The target was a bacterial rhodanese domain-containing protein.

Target sequence: MKKHNPGFEQLCEAARQNVHEVSVRQVKEMMDKGTIPLVLDVREESEFQKDHIPGAKHLGRGVLERDIETVVPDKATPLVLYCGGGYRSALAAESIQKMGYTNVLSMDGGYRGWNEANYPLVKE

Starting nanobody, numbered sequentially along the chain: EVQLVESGGGLVQPGGSLRLSCAASGFNFELKEMSWVRQAPGKGLEWVATILGLFDYTDYVDSVKGRFTISRDNAKKSLYLQMNSLRAEDTAVYYCAKGESDYESSDSRGQGTLVTVSS

A model of the two together, with the target as the first chain:
């Protein structure tokens, strides 16, 4: 597992107390059954360009709050947010919940959990 | 500290019903994905059902669809599995688990409750 700086860990663990989470396995099951919500990759653009979860839209955390109302105008839309491991996406989920997005899940395990499970990735 | 305590197992005839319960503490239960997994004698763990904290979303392994119903009561911090039309192949120790990928950890899974389906 990736080791994080203590202040970042504290911030993200606090955010996790206020957000809904979903496992990597359950997101894969939703994909396999054709019931997957809109998936947002909140990583940096260079991370997304290398590879990402099939069907994911890129909306990097640095512009998320600025752009999400354009990308997802219906605030009731079911969303799954992911990052590298689940920390940045917990912060992202907490932030957009304050903007009125009510159906947001953060995927615990993120890209790394997905890749470690040998689940499919796409390159673009 | 995460604690999960399963109950409600027992001996039942084929075609019968049981309701399993899981009492949860030590985490924000209402925000987390919860699952039932089972282990038949001499077998590995098999995922059975999952319920999310959001969307009223549930999902089941194909072998139990239409027979089992997962539910939760967030006020009581409790997870349930209603098992109907039980079959011999449902015999297993049933565990509730916080999340899915983390049930390897003893802190993410309870002690289990035994369900035996036999005439």
């Amino acid at each position: 597992m990736k080791k994080h700086n203590p202040g970042f860990e504290q911030l993200c663990e606090a955010a996790r107390q206020n957000v809904h989470e979903v496992s990597v396995r359950q997101v894969k099951e939703m994909m396999d059954k054709g019931t997957i919500p809109l998936v947002l990759d909140v990583r940096e653009e260079s991370e997304f360009q290398k590879d990402h979860i099939p069907g994911a839209k890129h909306l990097g955390r640095g512009v998320l709050e600025r752009d999400i109302e354009t990308v997802v105008p219906d605030k009731a839309t079911p969303l799954v947010l992911y990052c590298g491991g689940g920390y940045r996406s917990a912060l992202a989920a907490e932030s957009i919940q304050k903007m009125g997005y009510t159906n947001v899940l953060s995927m615990d395990g993120g890209y790394r959990g997905w890749n470690e499970a040998n689940y499919p990735l796409v390159k673009e | 500290e995460v604690q999960l305590v399963e109950s409600g197992g027992g001996l039942v005839q084929p075609g019968g019903s049981l309701r399993l319960s899981c009492a949860a503490s030590g985490f924000n239960f209402e925000l987390k994905e919860m699952s039932w997994v089972r282990q038949a004698p001499g077998k590995g763990l098999e995922w059975v059902a999952t319920i999310l904290g959001l969307f009223d979303y549930t999902d089941y392994v194909d072998s139990v669809k239409g027979r089992f119903t997962i539910s939760r009561d967030n006020a009581k911090k409790s997870l349930y599995l209603q098992m109907n039309s039980l079959r011999a192949e449902d015999t297993a120790v049933y565990y509730c688990a916080k999340g899915e990928s983390d049930y390897e950890s003893s802190d993410s899974r309870g002690q289990g409750t035994l369900v035996t389906v036999s005439s």

All structures and binding outcomes described here were computed, not measured.

## Step 1: positions 54 and 100

Phenylalanine in place of the binder's Leu54, with tyrosine in place of Glu100, was predicted to diminish binding. Leu54 in CDR2 had rested against target His20, Asn103 and Leu105, and Glu100 in CDR3 against target Arg25. The variant could not be placed reliably on the target, and the starting nanobody remained the parent sequence.

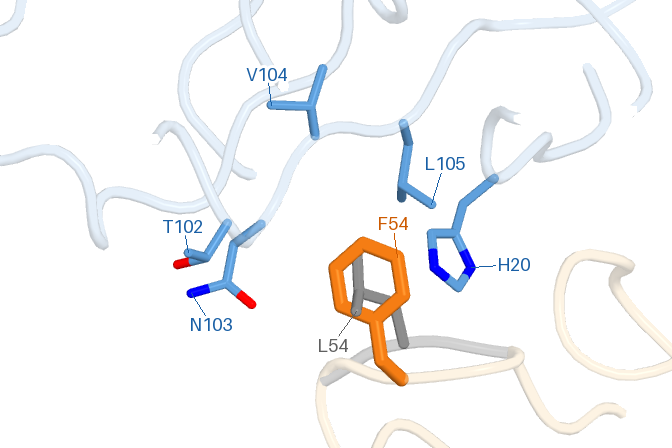
Phenylalanine (orange, new) in place of Leu54 (gray, old), with target His20 and Thr102 to Leu105 in blue. In every panel, a dashed line is a polar contact in that particular model; the discussion ignores those that don't recur across predictions.

## Step 2: positions 33 and 53

With serine in place of Glu33 and leucine in place of Gly53, predicted affinity was lower. Glu33 in CDR1 had hydrogen-bonded to the side chain and backbone of target Ser23, while Gly53 in CDR2 had only grazed target His20. Lost reach at 33 or crowding at 53 could have been responsible, but no dependable pose emerged.

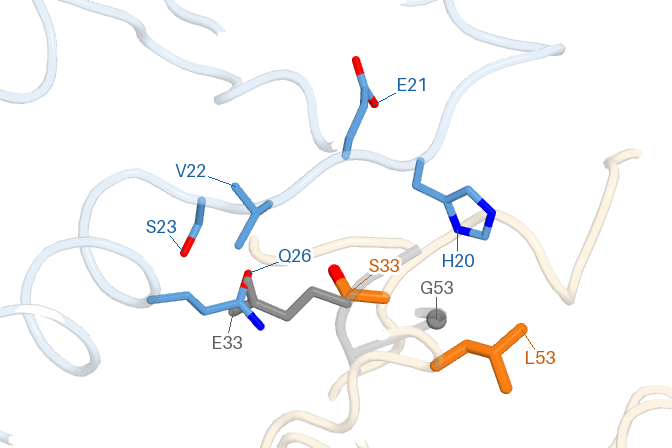
Serine in place of Glu33 and leucine in place of Gly53, with target His20 to Ser23 and Gln26.

## Step 3: positions 28 and 52

Threonine in place of Asn28, together with glycine in place of Leu52, was predicted to be very damaging. Asn28 in CDR1 had hydrogen-bonded to target Gln17, and Leu52 in CDR2 had made a hydrophobic contact with target Val22. The variant's position was uncertain, and either change may have mattered.

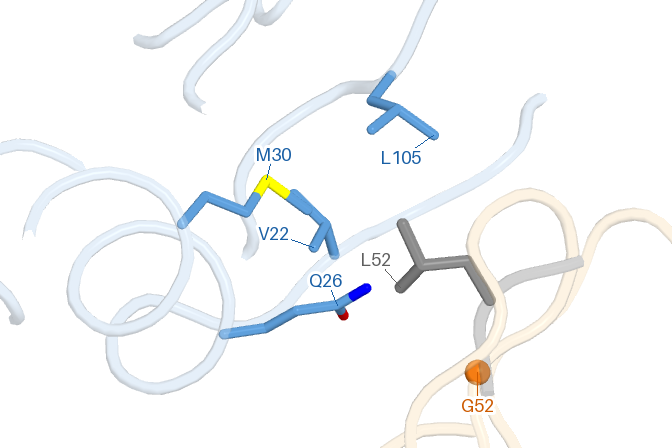
Glycine in place of Leu52, with target Val22, Gln26, Met30 and Leu105.

## Step 4: position 55

Alanine in place of Phe55 was expected to give a much weaker binder. The CDR2 ring had lain against target Pro78, Asn103 and Leu105. The variant gave no trustworthy complex, but a methyl group was probably too small to cover this largely nonpolar patch.

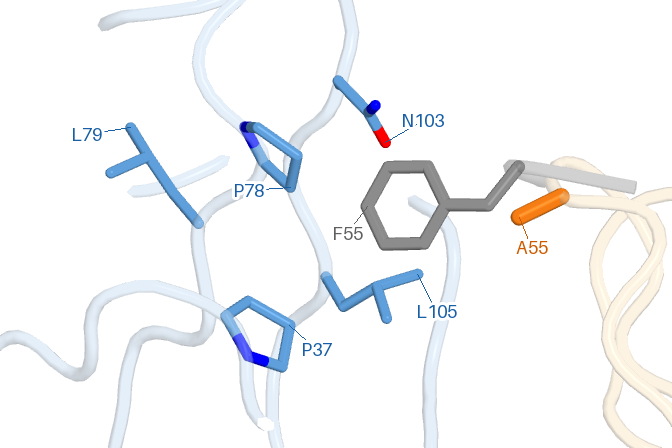
Alanine in place of Phe55, with target Pro37, Pro78, Leu79, Asn103 and Leu105.

## Step 5: positions 31 and 57

Tyrosine in place of Leu31 and valine in place of Tyr57 left predicted affinity about the same. In CDR1, Tyr31 kept leucine's packing along target Asn18 to His20 and its backbone hydrogen bond with Glu21, and also reached Gln17. In CDR2, Val57 gave up contact with target Met30 and a hydrogen bond to Thr35, while binder Asp59 gained polar contacts with target Arg25 and Gln26. Gains and losses may have cancelled, and neither substitution was kept.

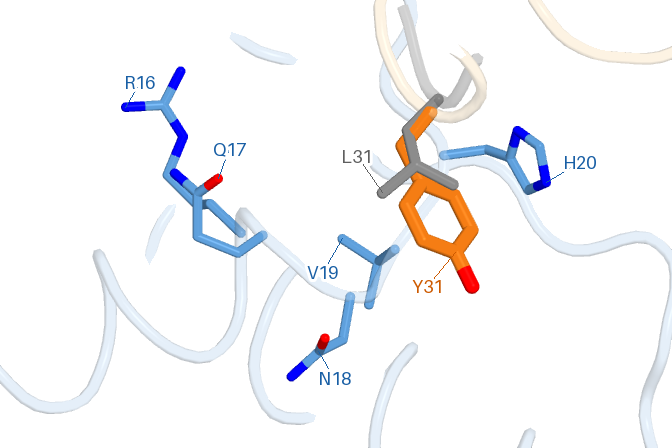
Tyrosine in place of Leu31, with target Arg16 to His20.

## Step 6: positions 31 and 55

Lysine in place of Leu31, paired with leucine in place of Phe55, was predicted to boost binding. Lys31 preserved the old contacts, plausibly because its long aliphatic stem could pack as leucine had. Leu55 still met target Pro78 and Asn103, though not Leu105, and binder Thr50 gained a hydrogen bond to target Arg25. The contacts did not show which substitution helped, and both entered the parent sequence.

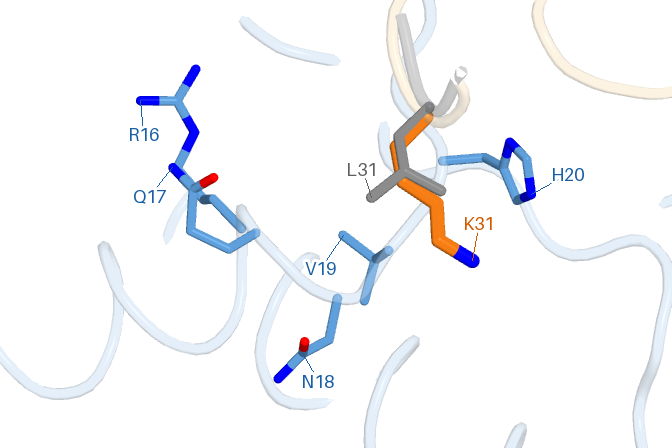
Lysine in place of Leu31, with target Arg16 to His20.

## Step 7: position 32

Predicted affinity was higher with arginine in place of Lys32. This CDR1 position kept its salt bridge to target Glu21 and its hydrogen bond to the Arg16 backbone, and added packing on Glu21 and a bond to the Val19 backbone. Arginine's broad guanidinium group can donate hydrogen bonds in several directions, which probably outweighed the nearby positive charge of target Arg16. The substitution was carried forward.

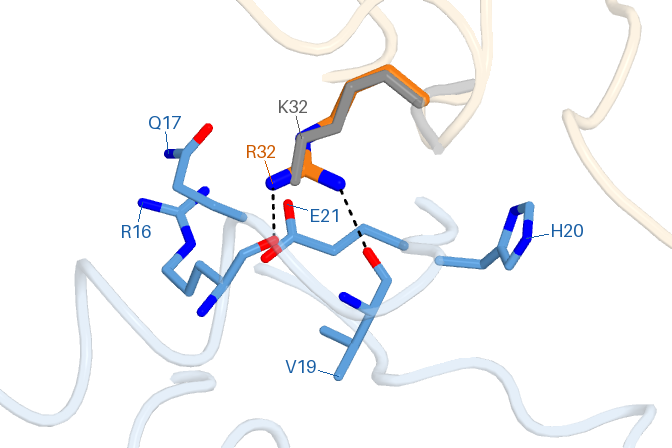
Arginine in place of Lys32, with target Arg16, Val19 and Glu21.

## Step 8: positions 54 and 100

Glycine in place of Leu54 and aspartate in place of Glu100 were together predicted to be harmful. Asp100 formed a salt bridge with target Arg25, but position 54 traded its packing on target His20 and Asn103 to Leu105 for a backbone hydrogen bond to His20. The lost packing probably counted for more, and the pair was dropped.

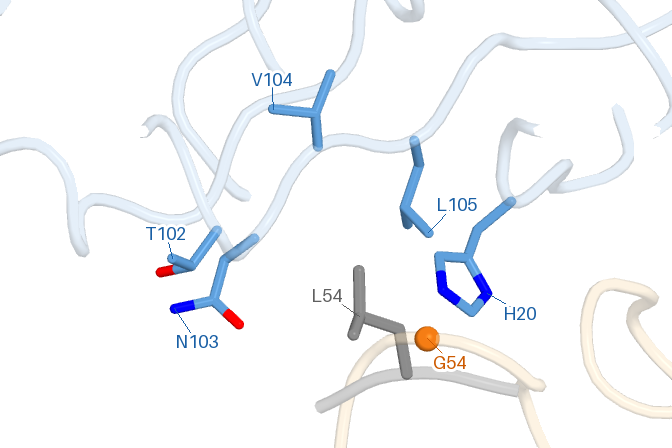
Glycine in place of Leu54, with target His20 and Thr102 to Leu105.

## Step 9: positions 53 and 103

Arginine in place of Gly53, with methionine in place of Tyr103 in CDR3, lowered predicted affinity sharply. Neither new side chain made lasting contact with the target, nor had Tyr103. Elsewhere, binder Asn28 and Leu52 lost packing on target Gln17 and Met30, respectively. These changes hardly explained so large a drop, although bulk at 53 may have disturbed CDR2.

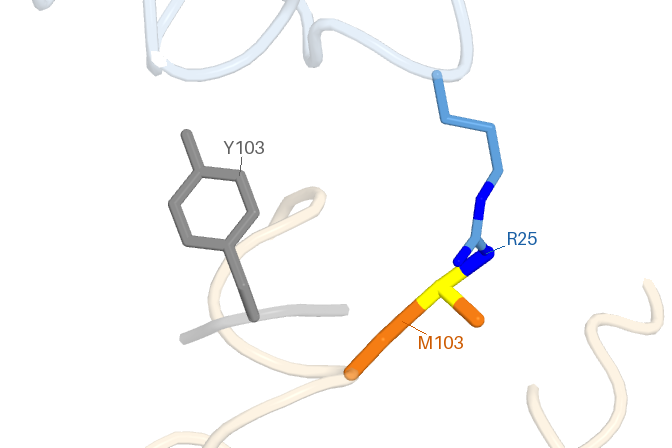
Methionine in place of Tyr103, with target Arg25 and the old binder laid onto the new pose.

## Step 10: position 57

Asparagine in place of Tyr57 was predicted to be highly damaging. In the parent sequence, tyrosine had hydrogen-bonded to target Gln26 and leaned on Gln26 and Met30. Asn57 retained only the Met30 contact, and binder Asn28 and Arg32 also lost packing. New hydrogen bonds from binder Thr58 and Asp59 apparently could not make up for exchanging the ring for a short polar group.

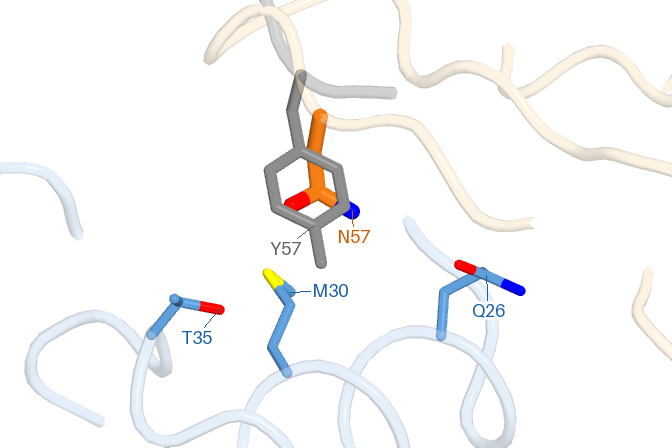
Asparagine in place of Tyr57, with target Gln26, Met30 and Thr35.

## Step 11: positions 59 and 100

Glutamate in place of Asp59 and serine in place of Glu100 were predicted to be tolerated, with no clear gain. Glu59 in CDR2 kept the salt bridge to target Lys33 and added packing, but remained near the like-charged Glu29. Ser100, like the glutamate before it, only brushed target Ser23. The parent sequence stayed unchanged.

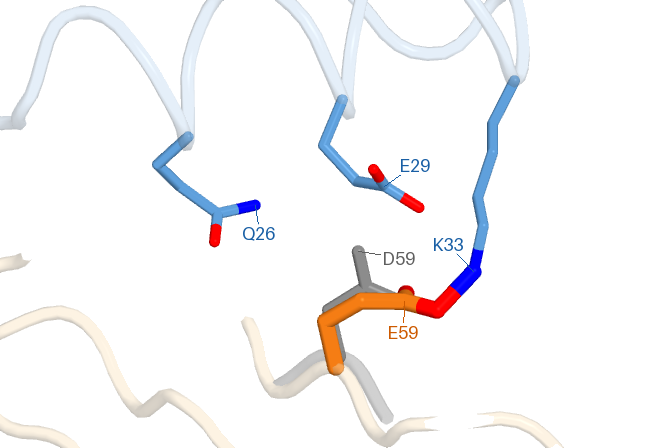
Glutamate in place of Asp59, with target Gln26, Glu29 and Lys33.

## Step 12: positions 32 and 59

The variant with phenylalanine in place of Arg32 and tyrosine in place of Asp59 was expected to be a far weaker binder. It could not be positioned with confidence. The old residues had formed salt bridges with target Glu21 and Lys33, respectively, and uncharged rings could supply neither, a likely reason for the decline.

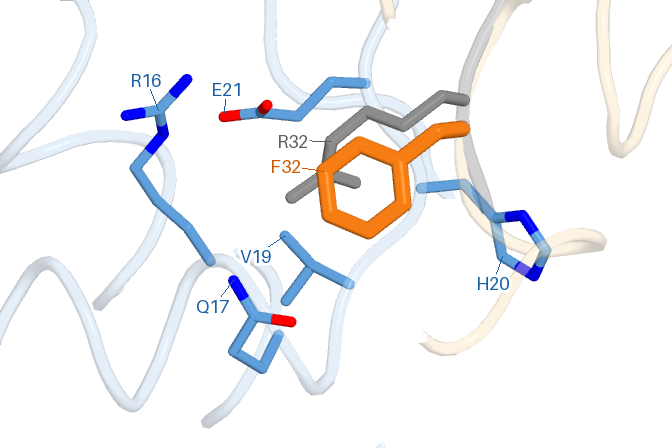
Phenylalanine in place of Arg32, with target Arg16, Val19 and Glu21.

## Step 13: position 57

Phenylalanine in place of Tyr57 was predicted to diminish binding. The ring still touched target Met30 but no longer engaged Gln26, and binder Thr50 lost its hydrogen bond to target Arg25. The milder penalty than with asparagine suggested that both ring and hydroxyl contributed in this parent sequence, although valine had been tolerated alongside Tyr31 in the earlier one.

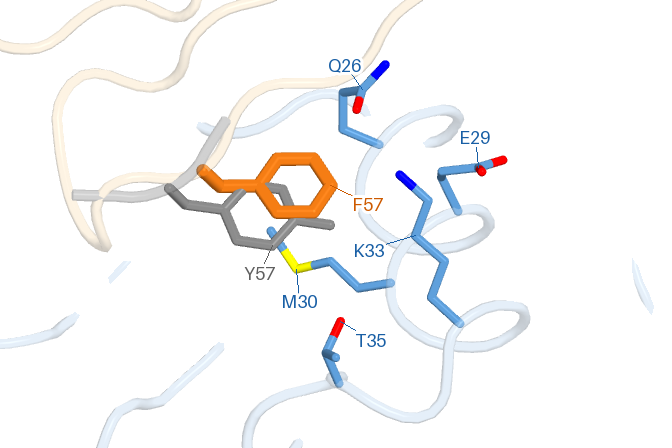
Phenylalanine in place of Tyr57, with target Gln26, Met30 and Thr35.

## Step 14: positions 32 and 53

Predicted affinity was much lower with tyrosine in place of Arg32 and leucine in place of Gly53. No reliable pose was obtained. Tyrosine could not reproduce arginine's salt bridge to target Glu21, and leucine may have been too large beside target His20, but the effects were not separable.

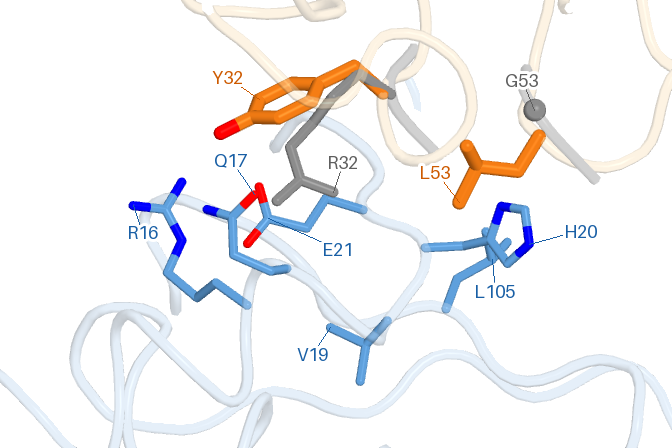
Tyrosine in place of Arg32 and leucine in place of Gly53, laid onto the earlier design's pose, with target Arg16, Val19, His20, Glu21 and Leu105.

## Step 15: positions 53 and 100

Serine in place of both Gly53 and Glu100 was predicted to be advantageous. Ser53 packed against target His20 and hydrogen-bonded to it, where glycine had scarcely made contact, although binder Leu54 lost touch with target Val104. Ser100 stayed peripheral, as in step 11, so Ser53 was the likelier contributor, but it was never tried alone. Both substitutions joined the parent sequence.

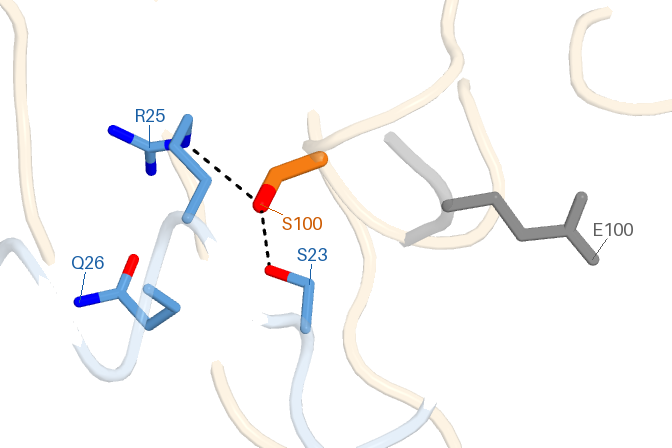
Serine in place of Glu100, with target Ser23, Arg25 and Gln26 and the old binder laid onto the new pose.

## Step 16: position 101

Aspartate in place of Ser101 was predicted to be harmless but of no clear benefit. The CDR3 serine had only skimmed target Ser23 and Arg25, whereas aspartate hydrogen-bonded to the Arg25 backbone. The cost of stripping water from a carboxylate may have offset that bond, and the substitution was not kept.

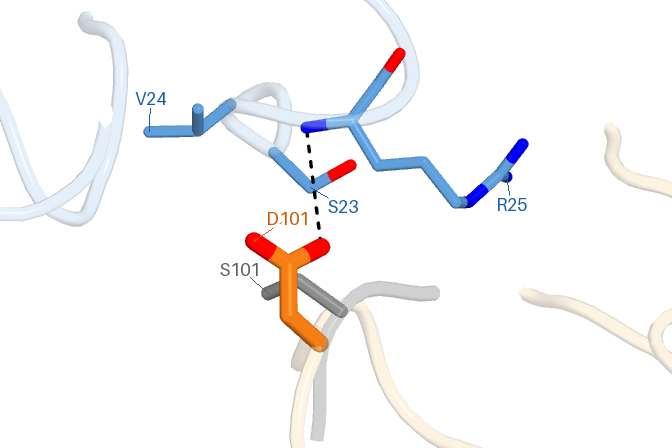
Aspartate in place of Ser101, with target Ser23, Val24 and Arg25.

## What the predictions favored

The best design came from step 15 and carried Lys31, Arg32, Ser53, Leu55 and Ser100. It was expected to be a much stronger binder than the starting nanobody.

Final sequence: EVQLVESGGGLVQPGGSLRLSCAASGFNFEKREMSWVRQAPGKGLEWVATILSLLDYTDYVDSVKGRFTISRDNAKKSLYLQMNSLRAEDTAVYYCAKGSSDYESSDSRGQGTLVTVSS

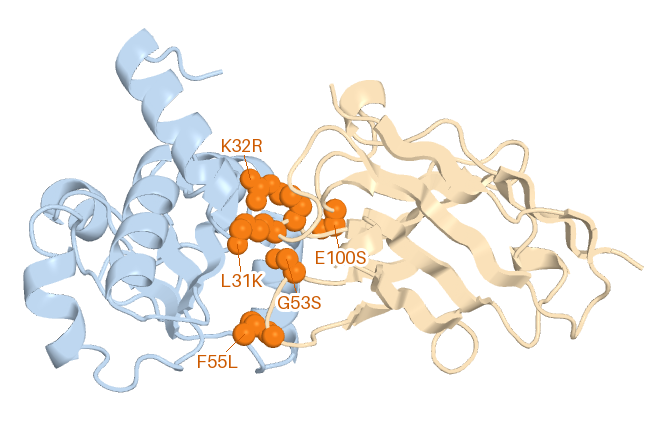
The whole final complex, with the target pale blue, the binder pale orange and the side chains that differ from the start as orange spheres.

CDR1 and CDR2 carried most of the modelled interface. In CDR1, the predictions favored arginine at 32, pairing with target Glu21 and the neighboring backbone. Binder Asn28 and Glu33 supplied further hydrogen bonds, though each was changed only as part of a pair. Position 31 bonded through its backbone and accommodated leucine, tyrosine or lysine.

In CDR2, the favored pattern was leucine at 52, 54 and 55, covering target Val22, Pro78 and Leu105, with a small hydrogen-bonding residue at 53 beside target His20. Tyrosine was preferred to phenylalanine or asparagine at 57, and either acidic residue at 59 could pair with target Lys33. Small polar residues at 100 and 101 in CDR3 seemed to matter little.

The predictions argued against shrinking the hydrophobic residues at 52, 54 or 55, adding bulk at 53, or replacing the charges at 32 and 59 with aromatic rings. Of these warnings, only the one at 55 rested on an isolated substitution.